User: How does a binder grip a surface crowded with aspartate and glutamate, where hydrophobic side chains are scattered among helices and loops? The target is a phosphopantetheine attachment site protein from [Clostridium] aminophilum, possibly a single domain of it, and the binder is a nanobody.

Target: MKEMKAEPELKEVAEAIGRALEMDPEGIRENTVFTEDLYADSFDMAMILTEADETFGTMLPTELAETLITVRDLMDAIRMYRDLPAPEKPVRWFSGREY

Starting nanobody: EVQLVESGGGLVQPGGSLRLSCVGSGRTDDIGLMGWYRQAPGQEPEFLARIKRDGSANYADSVKGRFTISRDLAKSTVYLQMDYLKPEDTAVYYCNARLRRVIGIAWGQGTQVTVSS

Co-folded model of the target and the binder:
Amino acid sequence: MKEMKAEPELKEVAEAIGRALEMDPEGIRENTVFTEDLYADSFDMAMILTEADETFGTMLPTELAETLITVRDLMDAIRMYRDLPAPEKPVRWFSGREY
Amino acid sequence: EVQLVESGGGLVQPGGSLRLSCVGSGRTDDIGLMGWYRQAPGQEPEFLARIKRDGSANYADSVKGRFTISRDLAKSTVYLQMDYLKPEDTAVYYCNARLRRVIGIAWGQGTQVTVSS
Repeated sequence: MKEMKAEPELKEVAEAIGRALEMDPEGIRENTVFTEDLYADSFDMAMILTEADETFGTMLPTELAETLITVRDLMDAIRMYRDLPAPEKPVRWFSGREY
Repeated sequence: EVQLVESGGGLVQPGGSLRLSCVGSGRTDDIGLMGWYRQAPGQEPEFLARIKRDGSANYADSVKGRFTISRDLAKSTVYLQMDYLKPEDTAVYYCNARLRRVIGIAWGQGTQVTVSS
């Protein structure tokens, strides 16, 4: 029987972001915009991805640091990559034309 | 409500060392993550190092092994020890501090480091 991994909870994602940025996660919402609301630069985003990988057991592509806009986008990425096995080599899944 | 002031920049010969300081004032109990960045003319700002209140630190690969970040919580001060300096380290160095309770970043005004013979 297949086990489908659930979407991460906002609380868990917000806590990962808080650890990466050393801030209280209380005000973080799904519609929080990393650059406009949290003042995250590309280094901050890389650290957020690292904390997410450690928290959720994922291997998020580093290119996401430049493409994720909202916390919801991060939650969606975590959900996607929780269900994928680790590749032997990096693959380009976000080309916009690959299924 | 948080102000940061950098000091310790100057002219140094290649192979030399400098120690930068960044002193916070105001609501310093709200300061969480502190970091150092630099920007050379015509370049994008470059992350160098950051440090949490518990002392855990992260470094950019370009400076790992040569630069050391540290902090003194009681003095609301972060330091950057820069060793074995090279001409390519010439830049304005900025510190920043992320606020814990309200979303915000304080930046210092910067201190010039020039590495030249």

Advisor: It has to cover the hydrophobic patches while offering partners to the polar groups it takes out of water. Every structure and every shift in binding described here is computed, with no measurement to confirm it. Residues are numbered sequentially along each chain, without an antibody numbering scheme, and each step modifies the best design so far.

User: What does Lys52Arg do in the binder's CDR2?

Advisor: Lys52 hydrogen-bonds to the backbone of target Arg19 and rests against target Glu22. With arginine, predicted affinity is about the same, so lysine stays. Arg52 keeps the Glu22 contact but loses the hydrogen bond, while binder Ile103 picks up target Met23. Either long, positive side chain seems acceptable here.

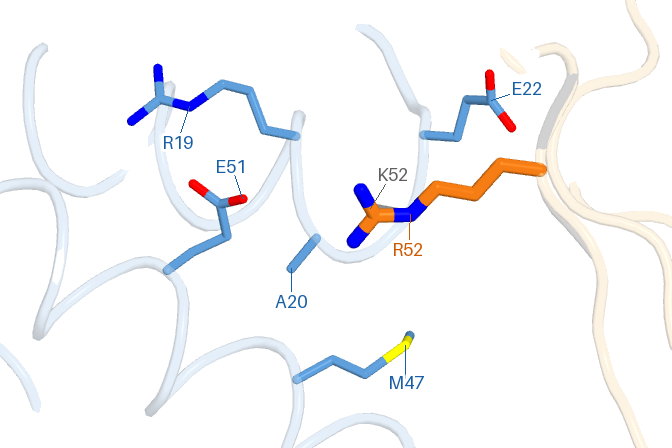
Lys52Arg, with the old binder laid onto the new pose, the old side chain gray, the new one orange, and target Arg19, Ala20, Glu22, Met47 and Glu51 blue. In every panel, a dashed line is a polar contact in that particular model; the text follows the consensus of the predictions, so the two can differ.

User: What about Leu33Phe in CDR1?

Advisor: Leu33 lies against target Leu21, and its backbone hydrogen-bonds to target Glu22. The variant ranks worse and is dropped. It cannot be placed reliably on the target, so its contacts are unknown, but the ring may be too bulky for the space leucine fills.

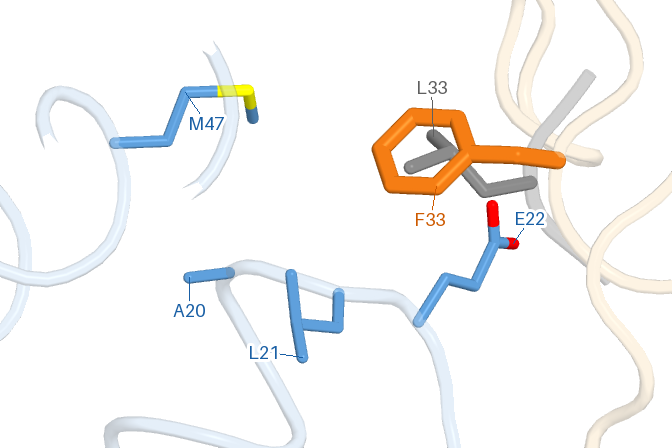
Leu33Phe beside target Ala20, Leu21, Glu22 and Met47.

User: And Arg53Glu in CDR2?

Advisor: Arg53 touches target Glu22 and makes a backbone hydrogen bond to it. The predicted effect is neutral, and arginine stays. Glu53 preserves both contacts despite bringing like charges together, and binder Ile103 gains target Met23. This suggests that charge matters little at this position.

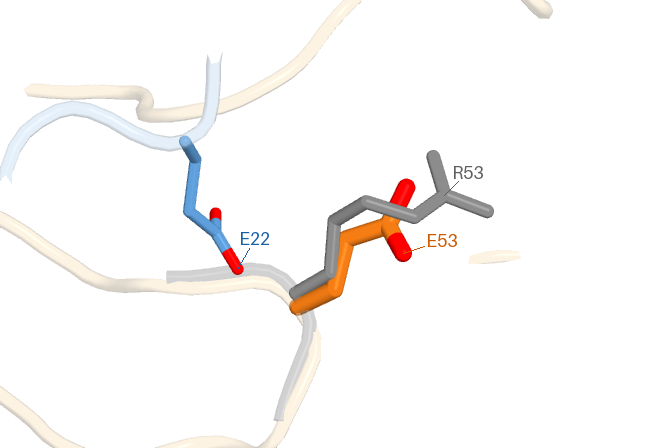
Arg53Glu near target Glu22, with the old binder laid onto the new pose.

User: How does Lys52Ile fare?

Advisor: It removes the lysine that reaches target Arg19 and Glu22. Predicted affinity decreases, and the substitution is discarded. No dependable complex emerges. Since arginine is tolerated, the position may need length or positive charge, both of which isoleucine lacks.

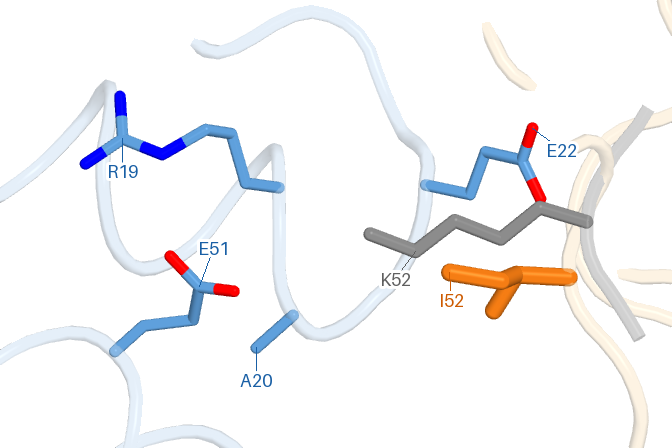
Lys52Ile with target Arg19, Ala20, Glu22 and Glu51.

User: What happens with Gly32Glu in CDR1?

Advisor: Gly32 only grazes target Glu22. The variant is predicted to bind more weakly, so glycine remains. Its placement is uncertain, but a side chain here might crowd the target loop or restrict a backbone shape that glycine allows.

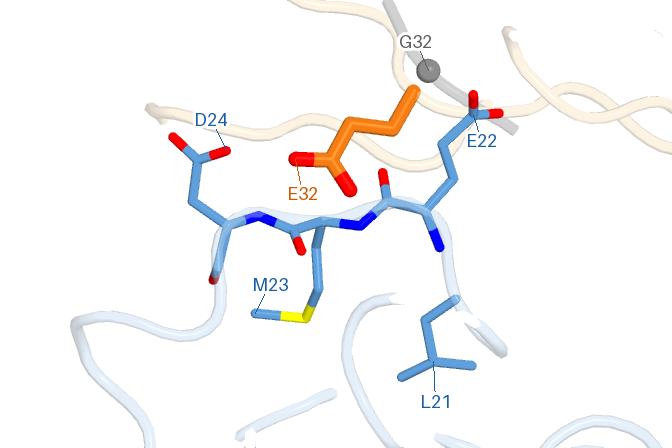
Gly32Glu laid onto the earlier pose, with target Leu21, Glu22, Met23 and Asp24.

User: What does Arg53Trp give?

Advisor: Arg53 has its backbone hydrogen bond and close contact with target Glu22. The predicted effect of tryptophan is negative, and it is set aside. There is no trustworthy structure to inspect, though a rigid ring may fit less easily than flexible arginine or glutamate.

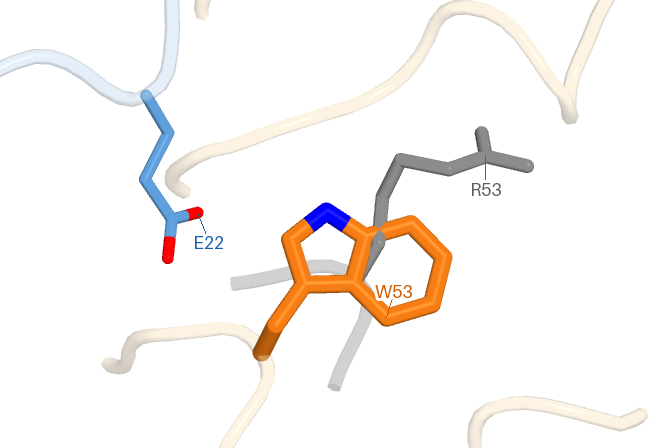
Arg53Trp next to target Glu22.

User: And Arg53Tyr?

Advisor: The same arginine against target Glu22 is replaced. This design ranks worse and is not kept. Its binding geometry is also unresolved, which is consistent with aromatic rings being awkward here.

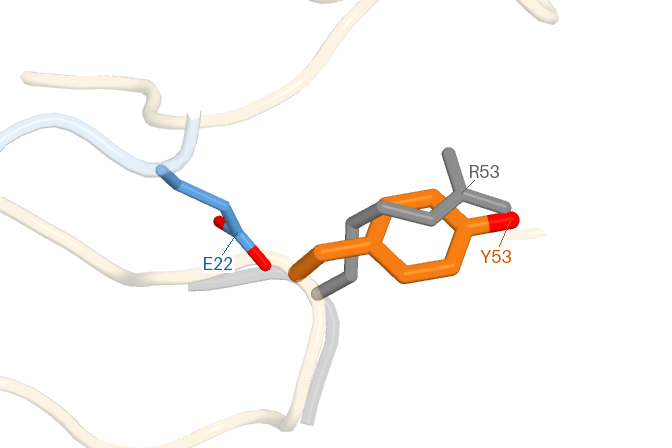
Arg53Tyr laid onto the earlier pose, beside target Glu22.

User: What does Ile103Lys do in CDR3?

Advisor: Ile103 sits against target Asp37, Leu38 and Tyr39. Predicted affinity increases, making this the best design so far. Lys103 lies along target Met23 and Ile28 and hydrogen-bonds to the backbone of target Asp24 and Glu26. Binder Arg98 and Arg100 also gain contact with that methionine. Lysine probably suits the spot because its carbon chain covers hydrophobic surface while its charged tip donates hydrogen bonds to the loop's carbonyls.

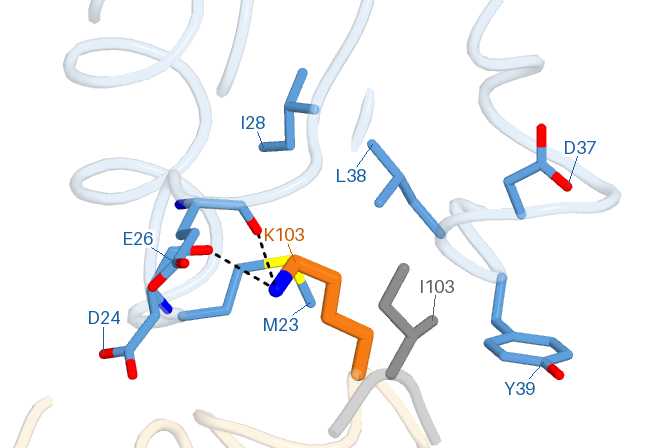
Ile103Lys among target Met23, Asp24, Glu26, Ile28, Asp37, Leu38 and Tyr39.

User: On that background, what about Arg50Phe in CDR2?

Advisor: Arg50 hydrogen-bonds to the backbone of target Ala20 and leans on target Phe43 and Met47. The variant ranks far worse, so arginine is retained. No reliable pose is found. Phenylalanine is hydrophobic but has no side-chain donor, so the position likely depends on arginine's combination of reach, packing and hydrogen bonding.

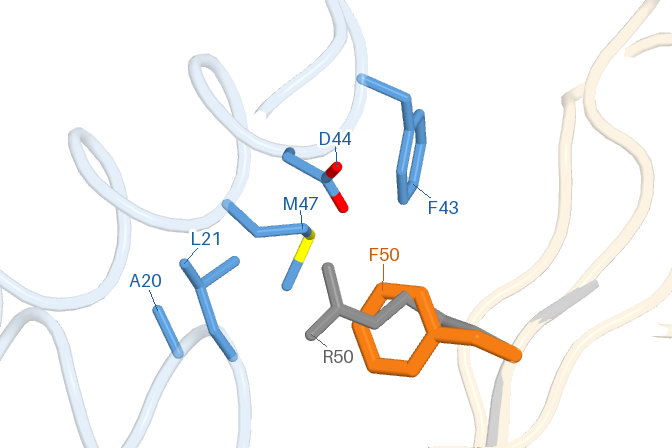
Arg50Phe laid onto the earlier pose, with target Ala20, Leu21, Phe43, Asp44 and Met47.

User: How does Leu99Tyr in CDR3 turn out?

Advisor: Leu99 makes only glancing contact with target Met23. The tyrosine variant is predicted to bind more tightly and is carried forward. Tyr99 is just as peripheral. Binder Arg98 and Arg100 actually lose target Met23, and binder Lys103 loses its bond to target Asp24, so the contacts do not explain the gain.

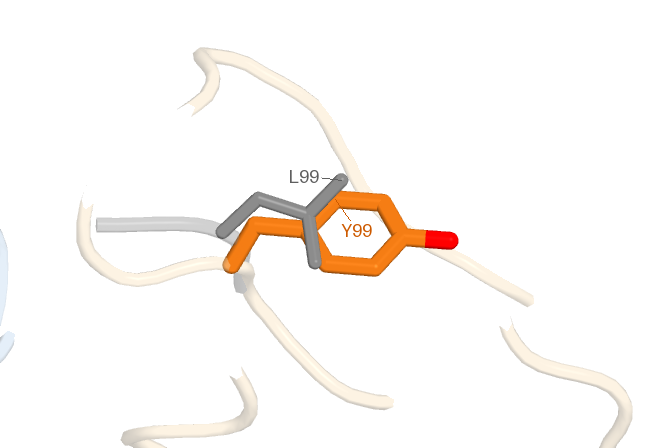
Leu99Tyr, with no target residue close enough to draw.

User: What comes of Asn58Tyr in CDR2?

Advisor: Asn58 touches target Phe43 and Met47. The predicted effect is negative, and asparagine stays. Tyr58 keeps Met47 but trades Phe43 for target Phe94. Binder Arg50 gains a salt bridge to target Asp41, yet loses its hold on target Ala20 and Phe43. The larger ring may push that arginine out of a more useful position.

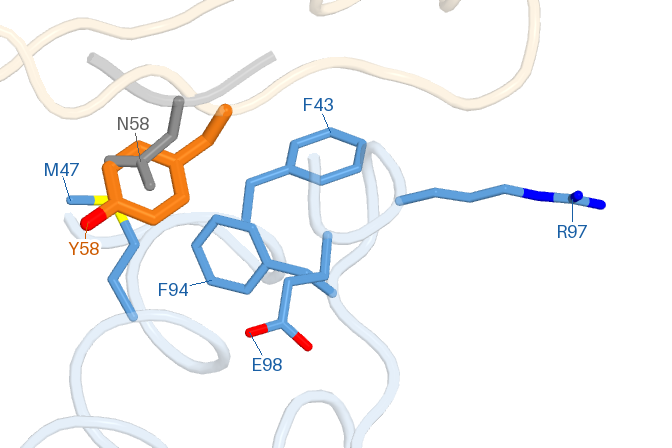
Asn58Tyr with target Phe43, Met47, Phe94, Arg97 and Glu98.

User: And Gly104Ser in CDR3?

Advisor: Gly104 just brushes target Tyr39. This step leaves the ranking essentially unchanged and is not adopted. Serine hardly reaches Tyr39 either. Binder Lys103 engages target Asp24, Glu26 and Ile28 more fully, but binder Asn58 loses target Met47 and binder Arg98 loses target Leu21. These shifts may cancel out.

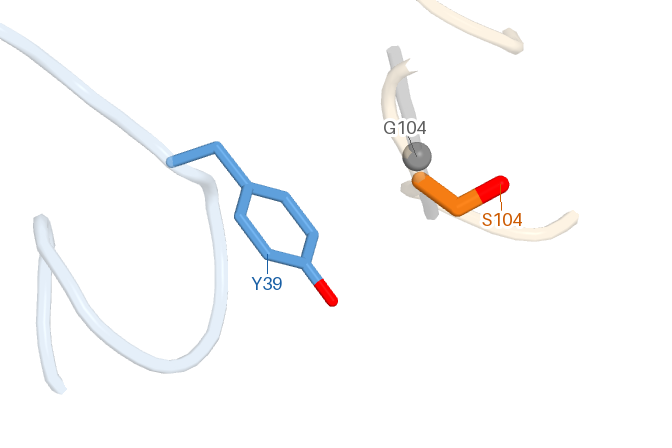
Gly104Ser near target Tyr39.

User: What is the effect of Arg100Tyr in CDR3?

Advisor: Arg100 shares a backbone-to-backbone hydrogen bond with target Asp24. The substitution ranks better and joins the best design so far. Tyr100 keeps that bond and adds packing against target Glu22, Met23 and Asp24. Binder Lys103 bonds to the backbone of target Asp24 and Glu26, while binder Arg98 moves from target Leu21 to Met23. Even on an acidic loop, covering surface with a ring appears more useful here than an unpaired positive charge.

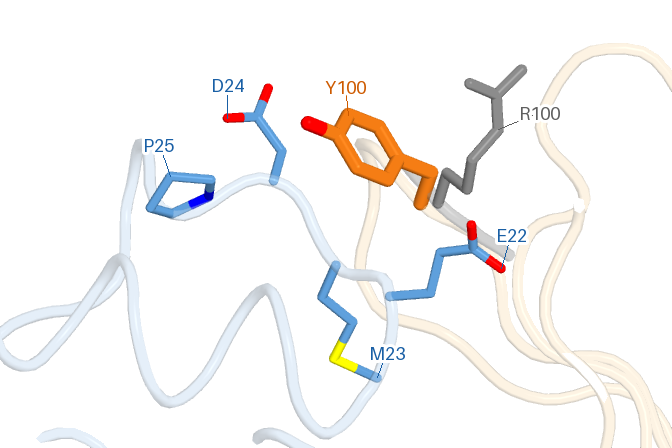
Arg100Tyr with target Glu22, Met23, Asp24 and Pro25.

User: What about Gly104Asp?

Advisor: Gly104 still has only marginal contact with target Tyr39. Predicted affinity holds roughly level, so glycine remains. Asp104 hydrogen-bonds to that tyrosine and rests against it. The cost of taking a carboxylate out of water near an acidic surface may offset those contacts.

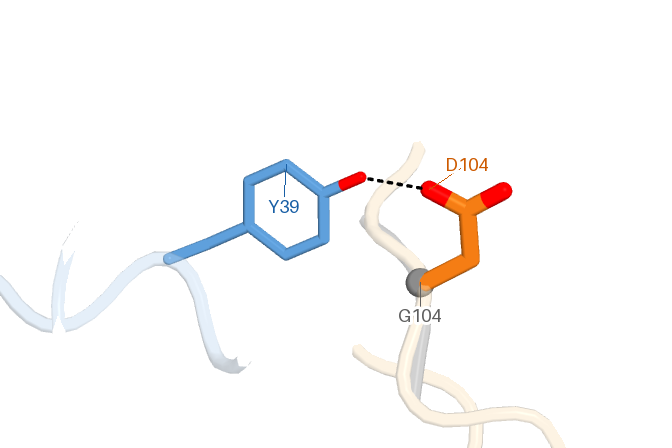
Gly104Asp beside target Tyr39.

User: How does Arg53Asn compare?

Advisor: Arg53 continues to touch target Glu22 and bond to it through the backbone. With asparagine the design is predicted to bind more weakly, and it is dropped. Asn53 keeps both contacts and adds a hydrogen bond to Glu22, but binder Leu33 loses its own backbone bond to that residue. Across the substitutions here, long flexible side chains seem to fit better than short or aromatic ones.

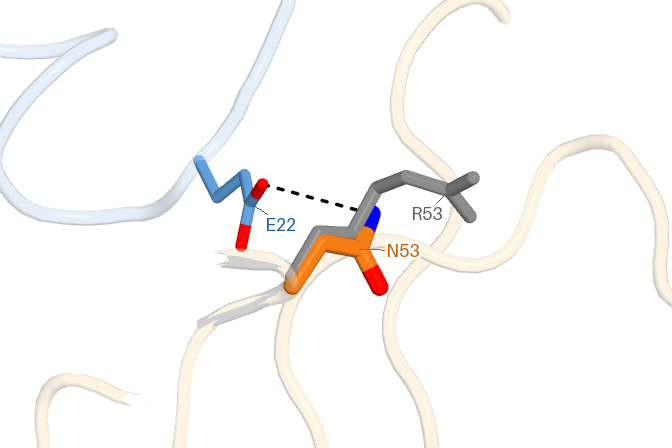
Arg53Asn with target Glu22.

User: What does Tyr99Arg do?

Advisor: Tyr99 scarcely reaches target Met23. Predicted affinity decreases sharply, so tyrosine stays. Arg99 has equally little contact. Binder Arg98 regains target Leu21, while binder Lys103 loses target Ile28 and its bond to target Asp24. With tyrosine ahead of leucine and arginine well behind tyrosine, this position may act indirectly by shaping CDR3, though the contacts do not establish that.

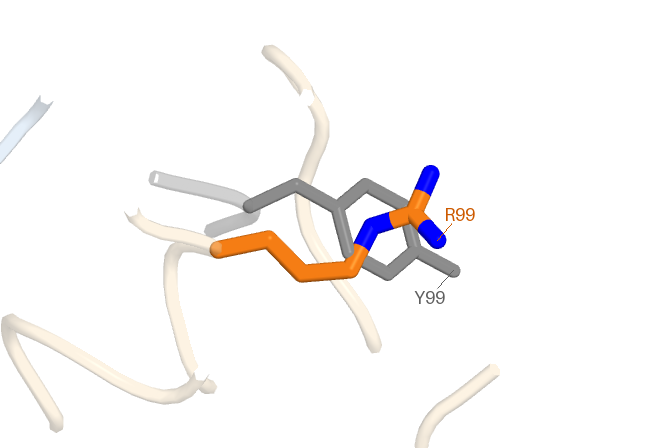
Tyr99Arg, with no target residue near enough to show.

User: And Gly32Arg?

Advisor: Gly32 sits at the very edge of contact with target Glu22. The predicted effect is strongly negative, and glycine is kept. The variant has no credible pose. Since glutamate is also unfavorable, limited room or backbone geometry is a likelier cause than the sign of the charge.

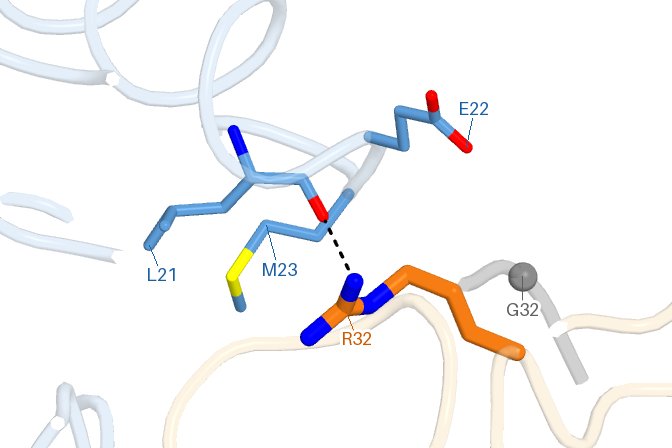
Gly32Arg near target Leu21, Glu22 and Met23.

User: Which design is best overall?

Advisor: It is Leu99Tyr/Arg100Tyr/Ile103Lys, with all three substitutions in CDR3. It ranks far better than the start, and its interface is predicted with confidence.

Final nanobody: EVQLVESGGGLVQPGGSLRLSCVGSGRTDDIGLMGWYRQAPGQEPEFLARIKRDGSANYADSVKGRFTISRDLAKSTVYLQMDYLKPEDTAVYYCNARYYRVKGIAWGQGTQVTVSS

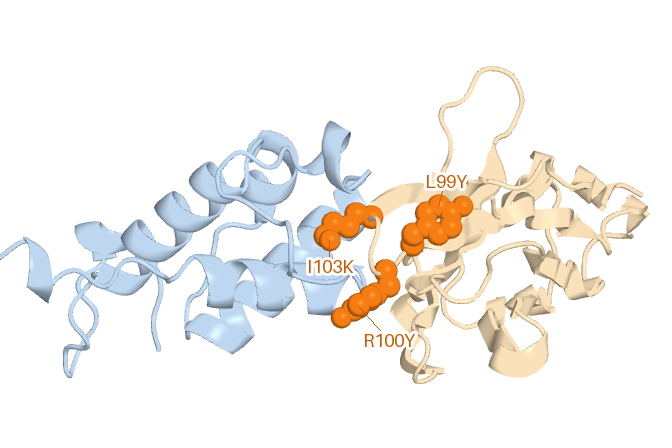
The whole final complex, with the target pale blue, the binder pale orange and the side chains that differ from the start as orange spheres.

User: What does this target want from a binder?

Advisor: The predictions favor a CDR3 that covers the target loop around Met23 and hydrogen-bonds to its backbone. That means an aromatic ring at binder position 100 and a long chain with a donor tip, such as lysine, at 103. Tyrosine is preferred at 99 despite little direct contact. In the final model, binder Arg98 and Arg101 form salt bridges to target Asp44 and Asp24 respectively, and binder Ile105 covers target Tyr39. Framework Tyr37 and Phe47 of the binder meet target Asp41 and Phe43, although none of these five positions is varied.

Elsewhere in the binder, the predictions favor arginine at 50 with a compact asparagine at 58, leucine at 33, glycine at 32, a long positive side chain at 52 and a long flexible one at 53. They disfavor the rings tried at 33, 50, 53 and 58, charged side chains at 32, isoleucine at 52, asparagine at 53 and arginine at 99. Neither an extra hydrogen bond nor an extra positive charge reliably raises predicted affinity for this acidic site, as each seems to help only where it fits the surrounding contacts.